Nanobody edits against ribose-5-phosphate isomerase A

This site on Pyrococcus horikoshii ribose-5-phosphate isomerase A mixes flexible charged side chains with exposed backbone and small nonpolar patches. A binder has to compensate for the water it strips from the polar groups. All structures here are generated by modelling, and every binding effect is computed from them rather than measured.

Target sequence: MNVEEMKKIAAKEALKFIEDDMVIGLGTGSTTAYFIKLLGEKLKRGEISDIVGVPTSYQAKLLAIEHDIPIASLDQVDAIDVAVDGADEVDPNLNLIKGRGAALTMEKIIEYRAGTFIVLVDERKLVDYLCQKMPVPIEVIPQAWKAIIEELSIFNAKAELRMGVNKDGPVITDNGNFIIDAKFPRIDDPLDMEIELNTIPGVIENGIFADIADIVIVGTREGVKKLER

Starting nanobody: QVQLVETGGGLVQPGGSLRLSCTASGFTFRYTDMYWVRQAPGKGLEWLSEIELGSKYISYADSVKGRFTISRDNAKNTLYLQMNSLQPDDTAVYFCAKENPYGAGTEFGIEYWGQGTQVTVSS

Co-folded model of the target and the binder:
Amino acid sequence: MNVEEMKKIAAKEALKFIEDDMVIGLGTGSTTAYFIKLLGEKLKRGEISDIVGVPTSYQAKLLAIEHDIPIASLDQVDAIDVAVDGADEVDPNLNLIKGRGAALTMEKIIEYRAGTFIVLVDERKLVDYLCQKMPVPIEVIPQAWKAIIEELSIFNAKAELRMGVNKDGPVITDNGNFIIDAKFPRIDDPLDMEIELNTIPGVIENGIFADIADIVIVGTREGVKKLER
Amino acid sequence: QVQLVETGGGLVQPGGSLRLSCTASGFTFRYTDMYWVRQAPGKGLEWLSEIELGSKYISYADSVKGRFTISRDNAKNTLYLQMNSLQPDDTAVYFCAKENPYGAGTEFGIEYWGQGTQVTVSS
């Protein structure tokens, strides 16, 4: 079973948590893309009804539109019943690194508020500790990028401004901001680091999602595995 | 700008070996999962192999398992494919590719963006 098949089986398992009349947070990235497609198919077949999606990004919004999923903005709904999204790393306590798709700010806002936050990953994303493989993405006010990189060096981080692909200059998030990718040697206390990074003036949000995931669905070579808090 | 430059192709006899290289720039190679795919004349793309950023998870298509070995050197931003026991059916253009974190709009959920390198297996 290759990685794309592992992503698909994780997405299929997440559909079991979707019921009629739900408001659903729609995550960003390739694994969540399979979930959005399958959700749209289930809606078209009449197997579920009266759902509304709240997208975490323009990518999620456009994909939901493509698959005829009704959407709403966060300020048009009273609550989010379930949110479904991917992650870049998952530690043994179900803390996450997210933001490789540069959507971490709206992802955190929506997913933090969800009644149940379900995370979809393949087995490669399981790590022994956060920042073992991936940097922490940090969304920052553009003019502050240099000052924040300097501040991060005090934390022993190797920090880089994320540069665009097929666009000259830095990545611009859906919110109009820059992304700094910060590689720390090790993150022993994810919640404390999440809070500490957000104290730096000019930081909008960071990619550490500590203590908010309820269920992690893992696509493996041998099938689906669920990790719960 | 993302660039992937494949080299190392050529003409080889059946049973021979080749080592392909892919030099990457324009993205953070050490944080990116990488792939090899190929396209034989008149056929669609065939996924061959993948290697995750830390080299702990490696997989191969059944058609090449045991004959091909994927590896990477993150310090040199270079991806490799060692091809042994080559047969005429391995004749194709070989492309390296990087993962597409957004997933939509790409075959196999990956980006393939080099011009490729031709491998021809013939006596």

Numbering is sequential along each chain, not by an antibody scheme. Residues belong to the binder unless labelled as the target's.

1. The first step combines p.Asp33Trp in CDR1 with p.Glu52Gln and p.Tyr57Arg in CDR2. Asp33 and Glu52 form salt bridges with target Arg124 and Lys133, respectively, and Tyr57 rests against target Glu123 and Arg124. Predicted verdict: destabilizing for binding. The variant cannot be placed reliably, and the starting design remains the current lead. Removing two acids and adding a base plausibly suits this cationic patch poorly.

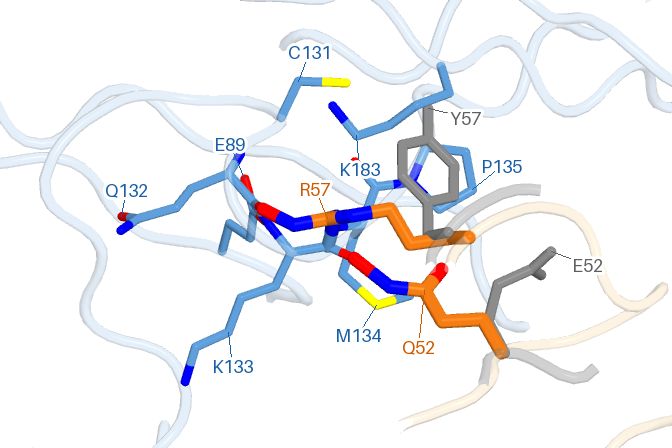
Edits p.Tyr57Arg and p.Glu52Gln with target Lys133 and Met134, the old binder overlaid on the new pose (old side chains gray, new orange, target blue). Each close-up shows one of several predicted models, with close polar atoms joined by dashes; a bond that most other predictions lack is treated as absent in the text.

2. The edits are p.Gly54Thr and p.Lys56Ser in CDR2, with p.Ala104Val and p.Glu111Asp in CDR3. Lys56 grazes target Gln132, while the others lack steady partners. Introduced into the binder, the set improves predicted affinity and is carried forward. Thr54 lies against target Lys133, Ser56 hydrogen-bonds to that lysine, Val104 meets target Ala33, and Asp111 stays free. Added packing and one less positive charge near the lysine may both help.

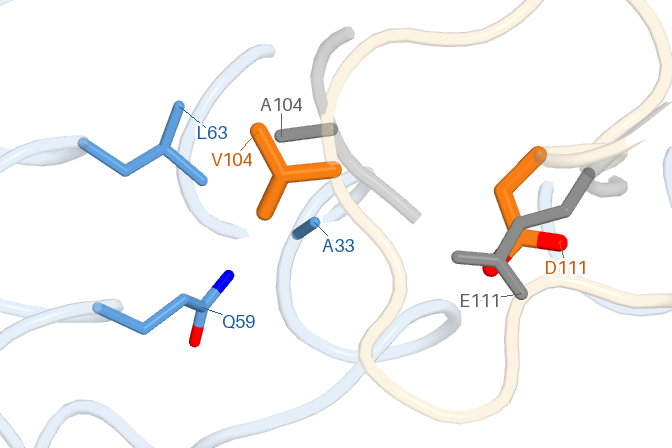
Edits p.Ala104Val and p.Glu111Asp with target Ala33, Gln59 and Leu63.

3. This step makes p.Tyr57Gln, p.Pro101Trp and p.Gly103Tyr. Tyr57 contacts target Glu123, Arg124 and Arg221. In CDR3, Pro101 leans on target Arg100, and Gly103 skims target Gly29, Ser30 and Ala33. Note: the edits are expected to weaken the complex greatly, and are dropped. No dependable binding mode emerges. Losing the tyrosine ring or crowding CDR3 could be responsible.

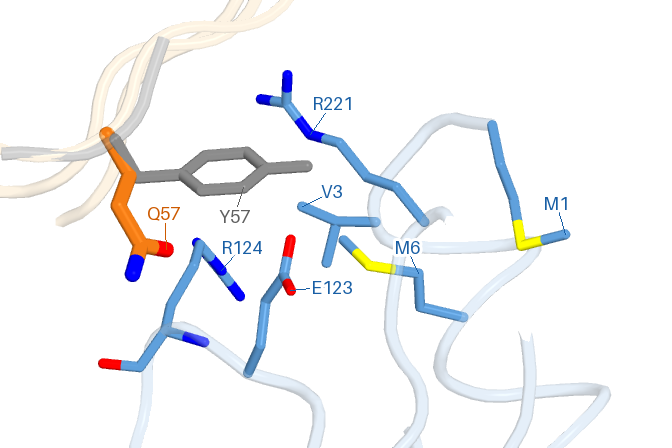
Edit p.Tyr57Gln with target Glu123, Arg124 and Arg221.

4. Next come p.Arg30Gln, p.Glu52Asp, p.Leu53Val and p.Ser56Lys. Arg30 in CDR1 pairs with target Glu160, and the other three engage target Lys133. The set hardly moves predicted binding, so the current lead stands. Gln30 and Lys56 lose their partners, while Asp52 and Val53 hold theirs. New contacts, including a salt bridge from Glu99 to target Arg124, may offset the losses.

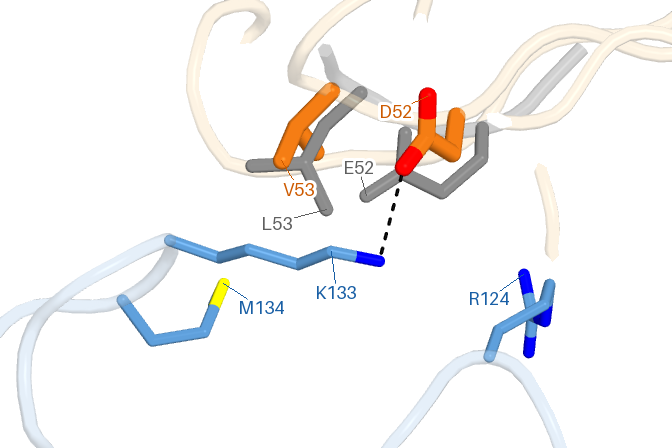
Edits p.Glu52Asp and p.Leu53Val with target Arg124, Lys133 and Met134.

5. Here p.Asp33Ser removes an acid paired with target Arg124, and p.Leu53Val shortens a side chain touching target Lys133 and Met134. The computed outcome for engagement is essentially no change, and neither is kept. Val53 preserves both contacts. Ser33 only brushes the arginine, but Glu50 takes over the salt bridge, probably compensating.

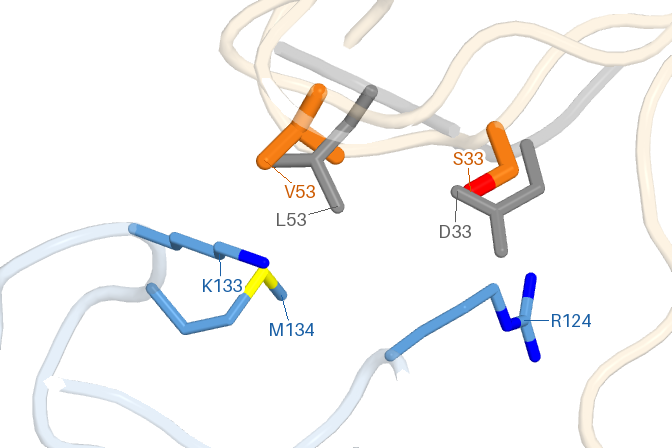
Edits p.Leu53Val and p.Asp33Ser with target Arg124, Lys133 and Met134.

6. The edits are p.Asp33Glu, p.Thr54Gln and p.Tyr57Thr. Asp33 pairs with target Arg124, Thr54 touches target Lys133, and Tyr57 spans target Glu123, Arg124 and Arg221. This binder is a far weaker predicted hit than the current lead and is discarded. Its placement is uncertain. Threonine probably cannot cover the surface that tyrosine does, though the two lengthened side chains may also cost.

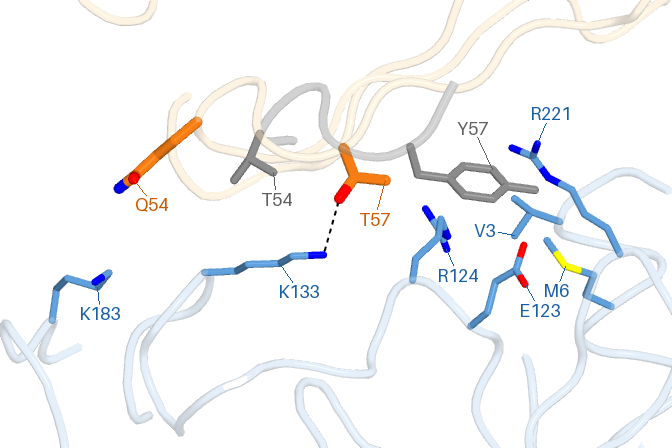
Edits p.Tyr57Thr and p.Thr54Gln with target Glu123, Arg124 and Lys133.

7. This step pairs p.Glu52Asp with p.Tyr102Ser. Glu52 contacts target Arg124 and Lys133, and Tyr102 in CDR3 covers target Arg100 and Gly101. Predicted verdict: neutral for binding, with neither edit adopted. Asp52 retains the salt bridge to the lysine. Ser102 hydrogen-bonds through its backbone to target Ser30 and Gln59, which may make up for the missing ring.

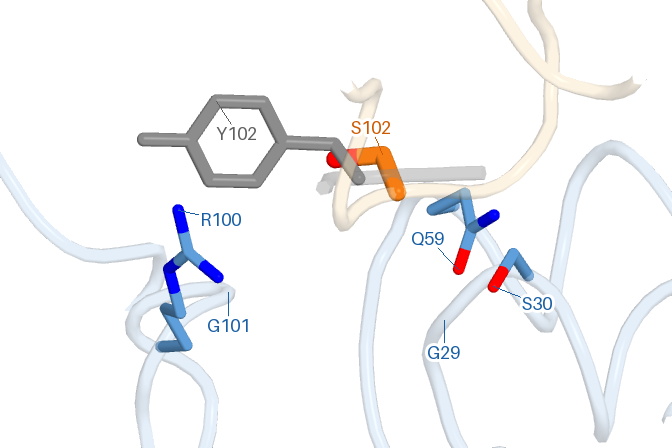
Edit p.Tyr102Ser with target Ser30, Gln59, Arg100 and Gly101.

8. In CDR3, p.Tyr102Asn removes the ring on target Arg100 and Gly101, and p.Tyr112Phe alters a residue hydrogen-bonded to target Asn166. With both introduced, modelled affinity is conserved and the current lead stays. The Asn102 backbone bonds to target Gln59, while Phe112 loses contact. Neither tyrosine seems essential, although gains elsewhere could mask a cost.

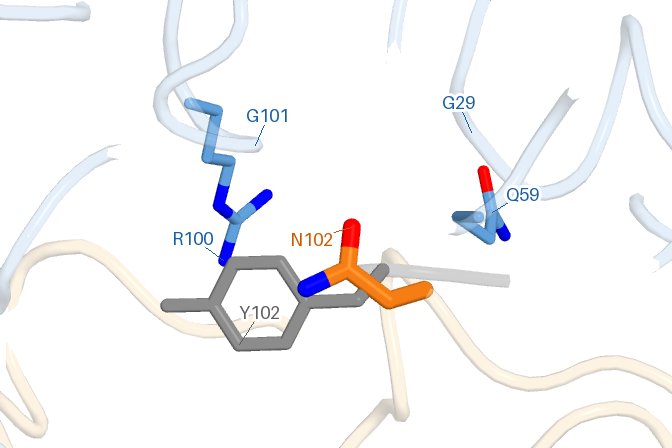
Edit p.Tyr102Asn with target Gln59, Arg100 and Gly101.

9. Edits p.Glu52Asp and p.Ser56Glu change two partners of target Lys133, one salt-bridged and one hydrogen-bonded. Note: they are expected to leave the complex about as stable, and are not retained. Both acids now pair with the lysine, but Tyr31 and Leu53 slip off target Met134. The second salt bridge may merely balance that lost packing.

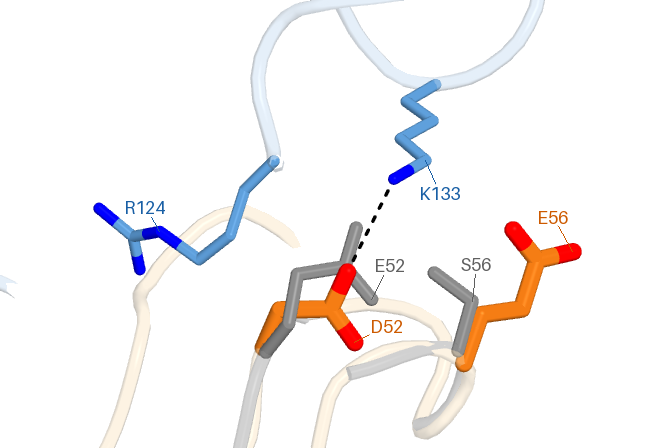
Edits p.Glu52Asp and p.Ser56Glu with target Arg124 and Lys133.

10. This step joins p.Glu52Asp, p.Leu53Val and p.Glu107Pro. Glu52 touches target Arg124 and Lys133, Leu53 touches target Lys133 and Met134, and Glu107 in CDR3 has no steady partner. The set is worth a look, because it improves predicted binding and gives the new current lead. Asp52 keeps the salt bridge, Val53 keeps the packing, and Pro107 remains unengaged. These contacts do not explain the gain, though shorter side chains and proline might reduce flexibility.

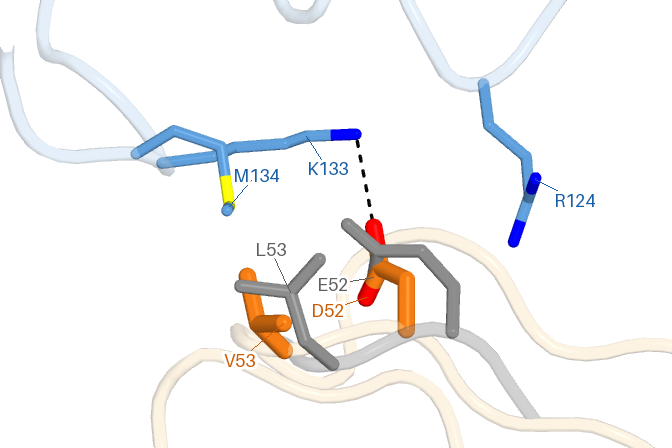
Edits p.Leu53Val and p.Glu52Asp with target Arg124, Lys133 and Met134.

11. The edits are p.Thr32Trp, p.Tyr57Arg, p.Ser59Gln and p.Gly109Tyr. Tyr57 lies on target Arg124 and hydrogen-bonds to target Glu123 and Arg221. Thr32, Ser59 and Gly109 graze target Arg100, Arg221 and Glu4, respectively. The computed outcome for engagement is a large loss, and the set is dropped. With no trustworthy pose, repulsion of Arg57 by the target's arginines and crowding by the new rings are only conjectures.

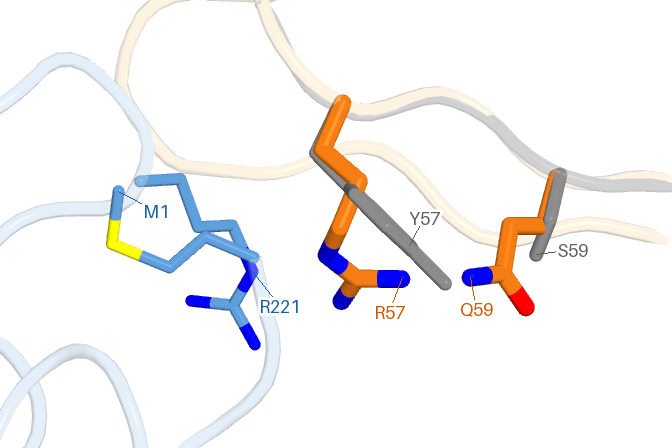
Edits p.Tyr57Arg and p.Ser59Gln with target Met1 and Arg221, the old binder overlaid on the new pose.

12. Next are p.Thr32Gln, p.Glu50His, p.Gly103His and p.Val104Ile. In order, the old residues brush or rest on target Arg100, Val3, Ser30 and Ala33. This binder is predicted to be a comparable hit to the current lead, which stays. Gln32 hydrogen-bonds to target Arg100, His50 adds target Arg124, Ile104 adds target Tyr34, and His103 remains marginal. These positions apparently accept larger side chains without net benefit.

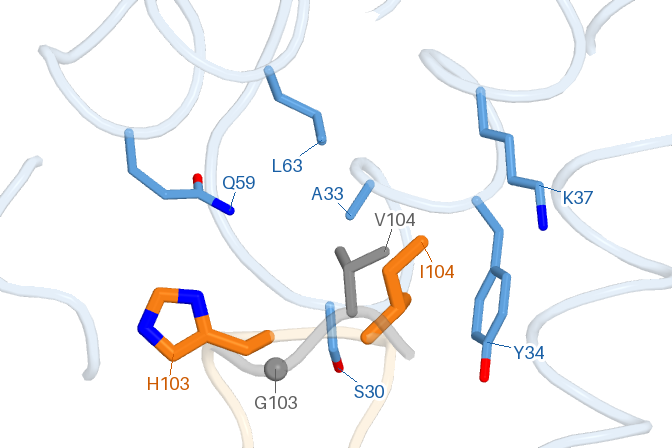
Edits p.Val104Ile and p.Gly103His with target Ser30, Ala33 and Tyr34.

13. Edits p.Asp52Glu, p.Val53Leu and p.Ser56Lys restore starting residues at three positions touching target Lys133. Predicted verdict: destabilizing for binding, so they are rejected. Glu52 and Leu53 keep their partners, but Lys56 only grazes target Gln132, and Tyr57 loses its hydrogen bonds. Replacing a hydrogen-bond partner with a like charge near the target lysine probably contributes.

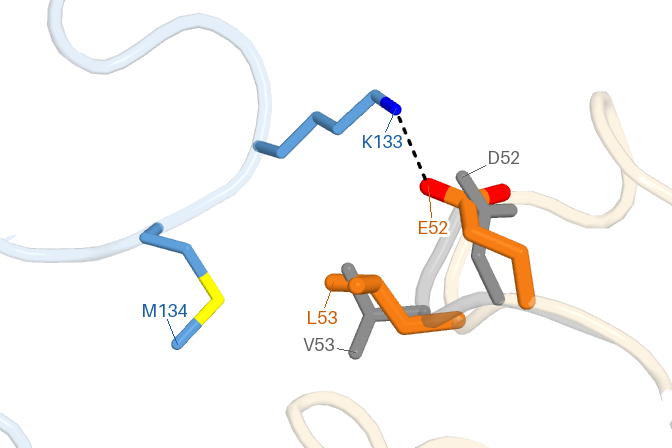
Edits p.Val53Leu and p.Asp52Glu with target Lys133 and Met134.

14. This step combines p.Asp33Ser and p.Thr106Gly. Asp33 pairs with target Arg124, while Thr106 in CDR3 makes no lasting contact. Introduced together, they give slightly improved predicted affinity and are carried forward. Ser33 hydrogen-bonds to the arginine, Glu50 supplies the salt bridge, and Tyr57 reaches target Val3. Gly106 stays free. The rearrangement may help, but Ser33 also appears in the neutral step 5, so credit is uncertain.

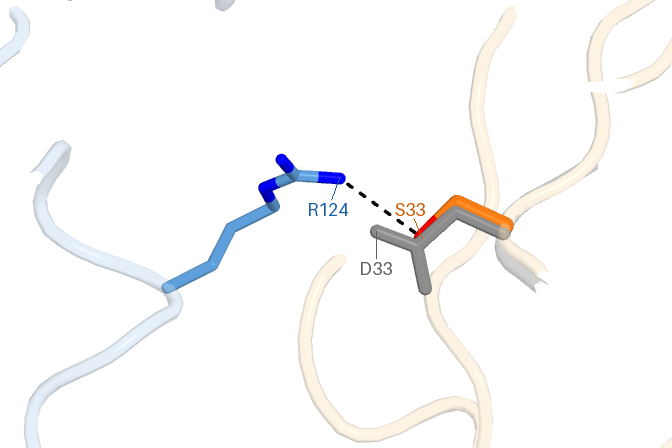
Edit p.Asp33Ser with target Arg124.

15. The edits are p.Glu50Phe, p.Asp52Trp, p.Glu99Trp and p.Gly103Met. The three acids pair with target Arg124, Lys133 and Arg100, respectively, and Gly103 skims target Ser30. Note: the set is expected to weaken the complex severely, and is discarded. No reliable arrangement is found. Bulky neutral rings likely cannot replace charge pairing on this basic surface.

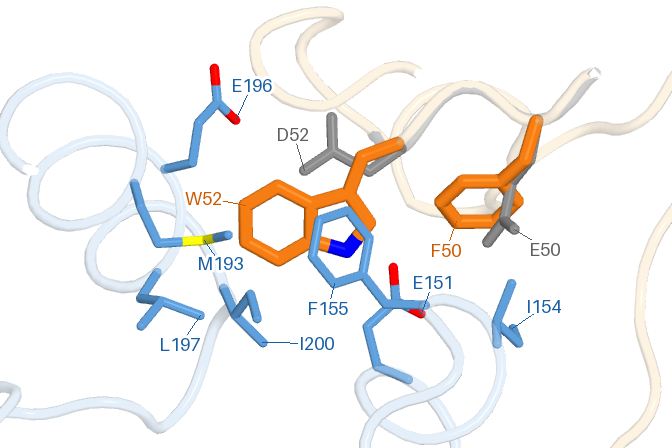
Edits p.Asp52Trp and p.Glu50Phe with target Ile154, Phe155 and Met193, the old binder overlaid on the new pose.

16. Here p.Ser55Gly accompanies p.Tyr102Ser. Ser55 in CDR2 has no steady partner, and Tyr102 rests on target Gly101. The pair leaves predicted binding about level and is not adopted. Gly55 stays unengaged, while the Ser102 backbone bonds to target Gln59, again suggesting that the ring is dispensable.

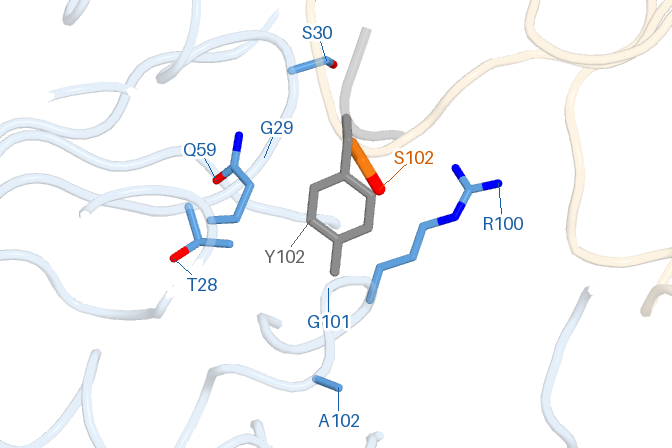
Edit p.Tyr102Ser with target Ser30, Gln59 and Gly101.

The best design overall comes from step 14 and accumulates the edits of steps 2, 10 and 14. Its predicted binding is far better than that of the start, with moderate confidence in the modelled interface.

Final nanobody: QVQLVETGGGLVQPGGSLRLSCTASGFTFRYTSMYWVRQAPGKGLEWLSEIDVTSSYISYADSVKGRFTISRDNAKNTLYLQMNSLQPDDTAVYFCAKENPYGVGGPFGIDYWGQGTQVTVSS

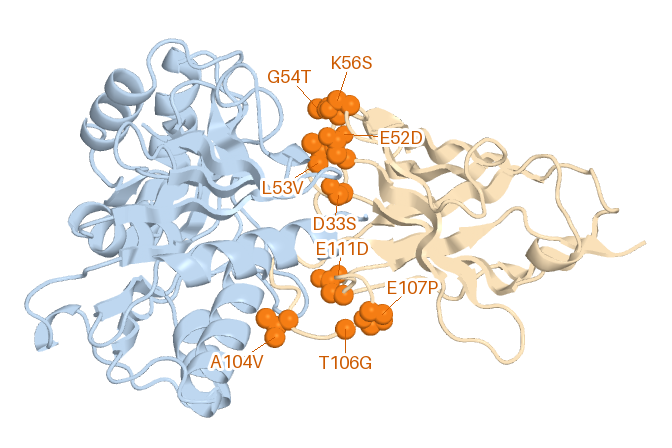
The final complex, with the target pale blue, the binder pale orange and side chains that differ from the start as orange spheres.

The predictions favor acids facing the target's bases: Glu50 for target Arg124, Asp52 for target Lys133 and Glu99 for target Arg100. Compact neighbors support these pairs, with Ser33 at target Arg124 and Val53, Thr54 and Ser56 around target Lys133. Packing comes from Tyr57 on target Val3, Glu123 and Arg124, Tyr31 on target Met134 and Pro135, Pro101 on target Arg100, and Val104 on target Ala33. Position 102 tolerates small polar residues.

The predictions argue against lysine at 56 and against exchanging interface acids for bulky aromatics. Every variant lacking Tyr57 also fares worse. Because edits always come in groups, each single-position preference remains an inference.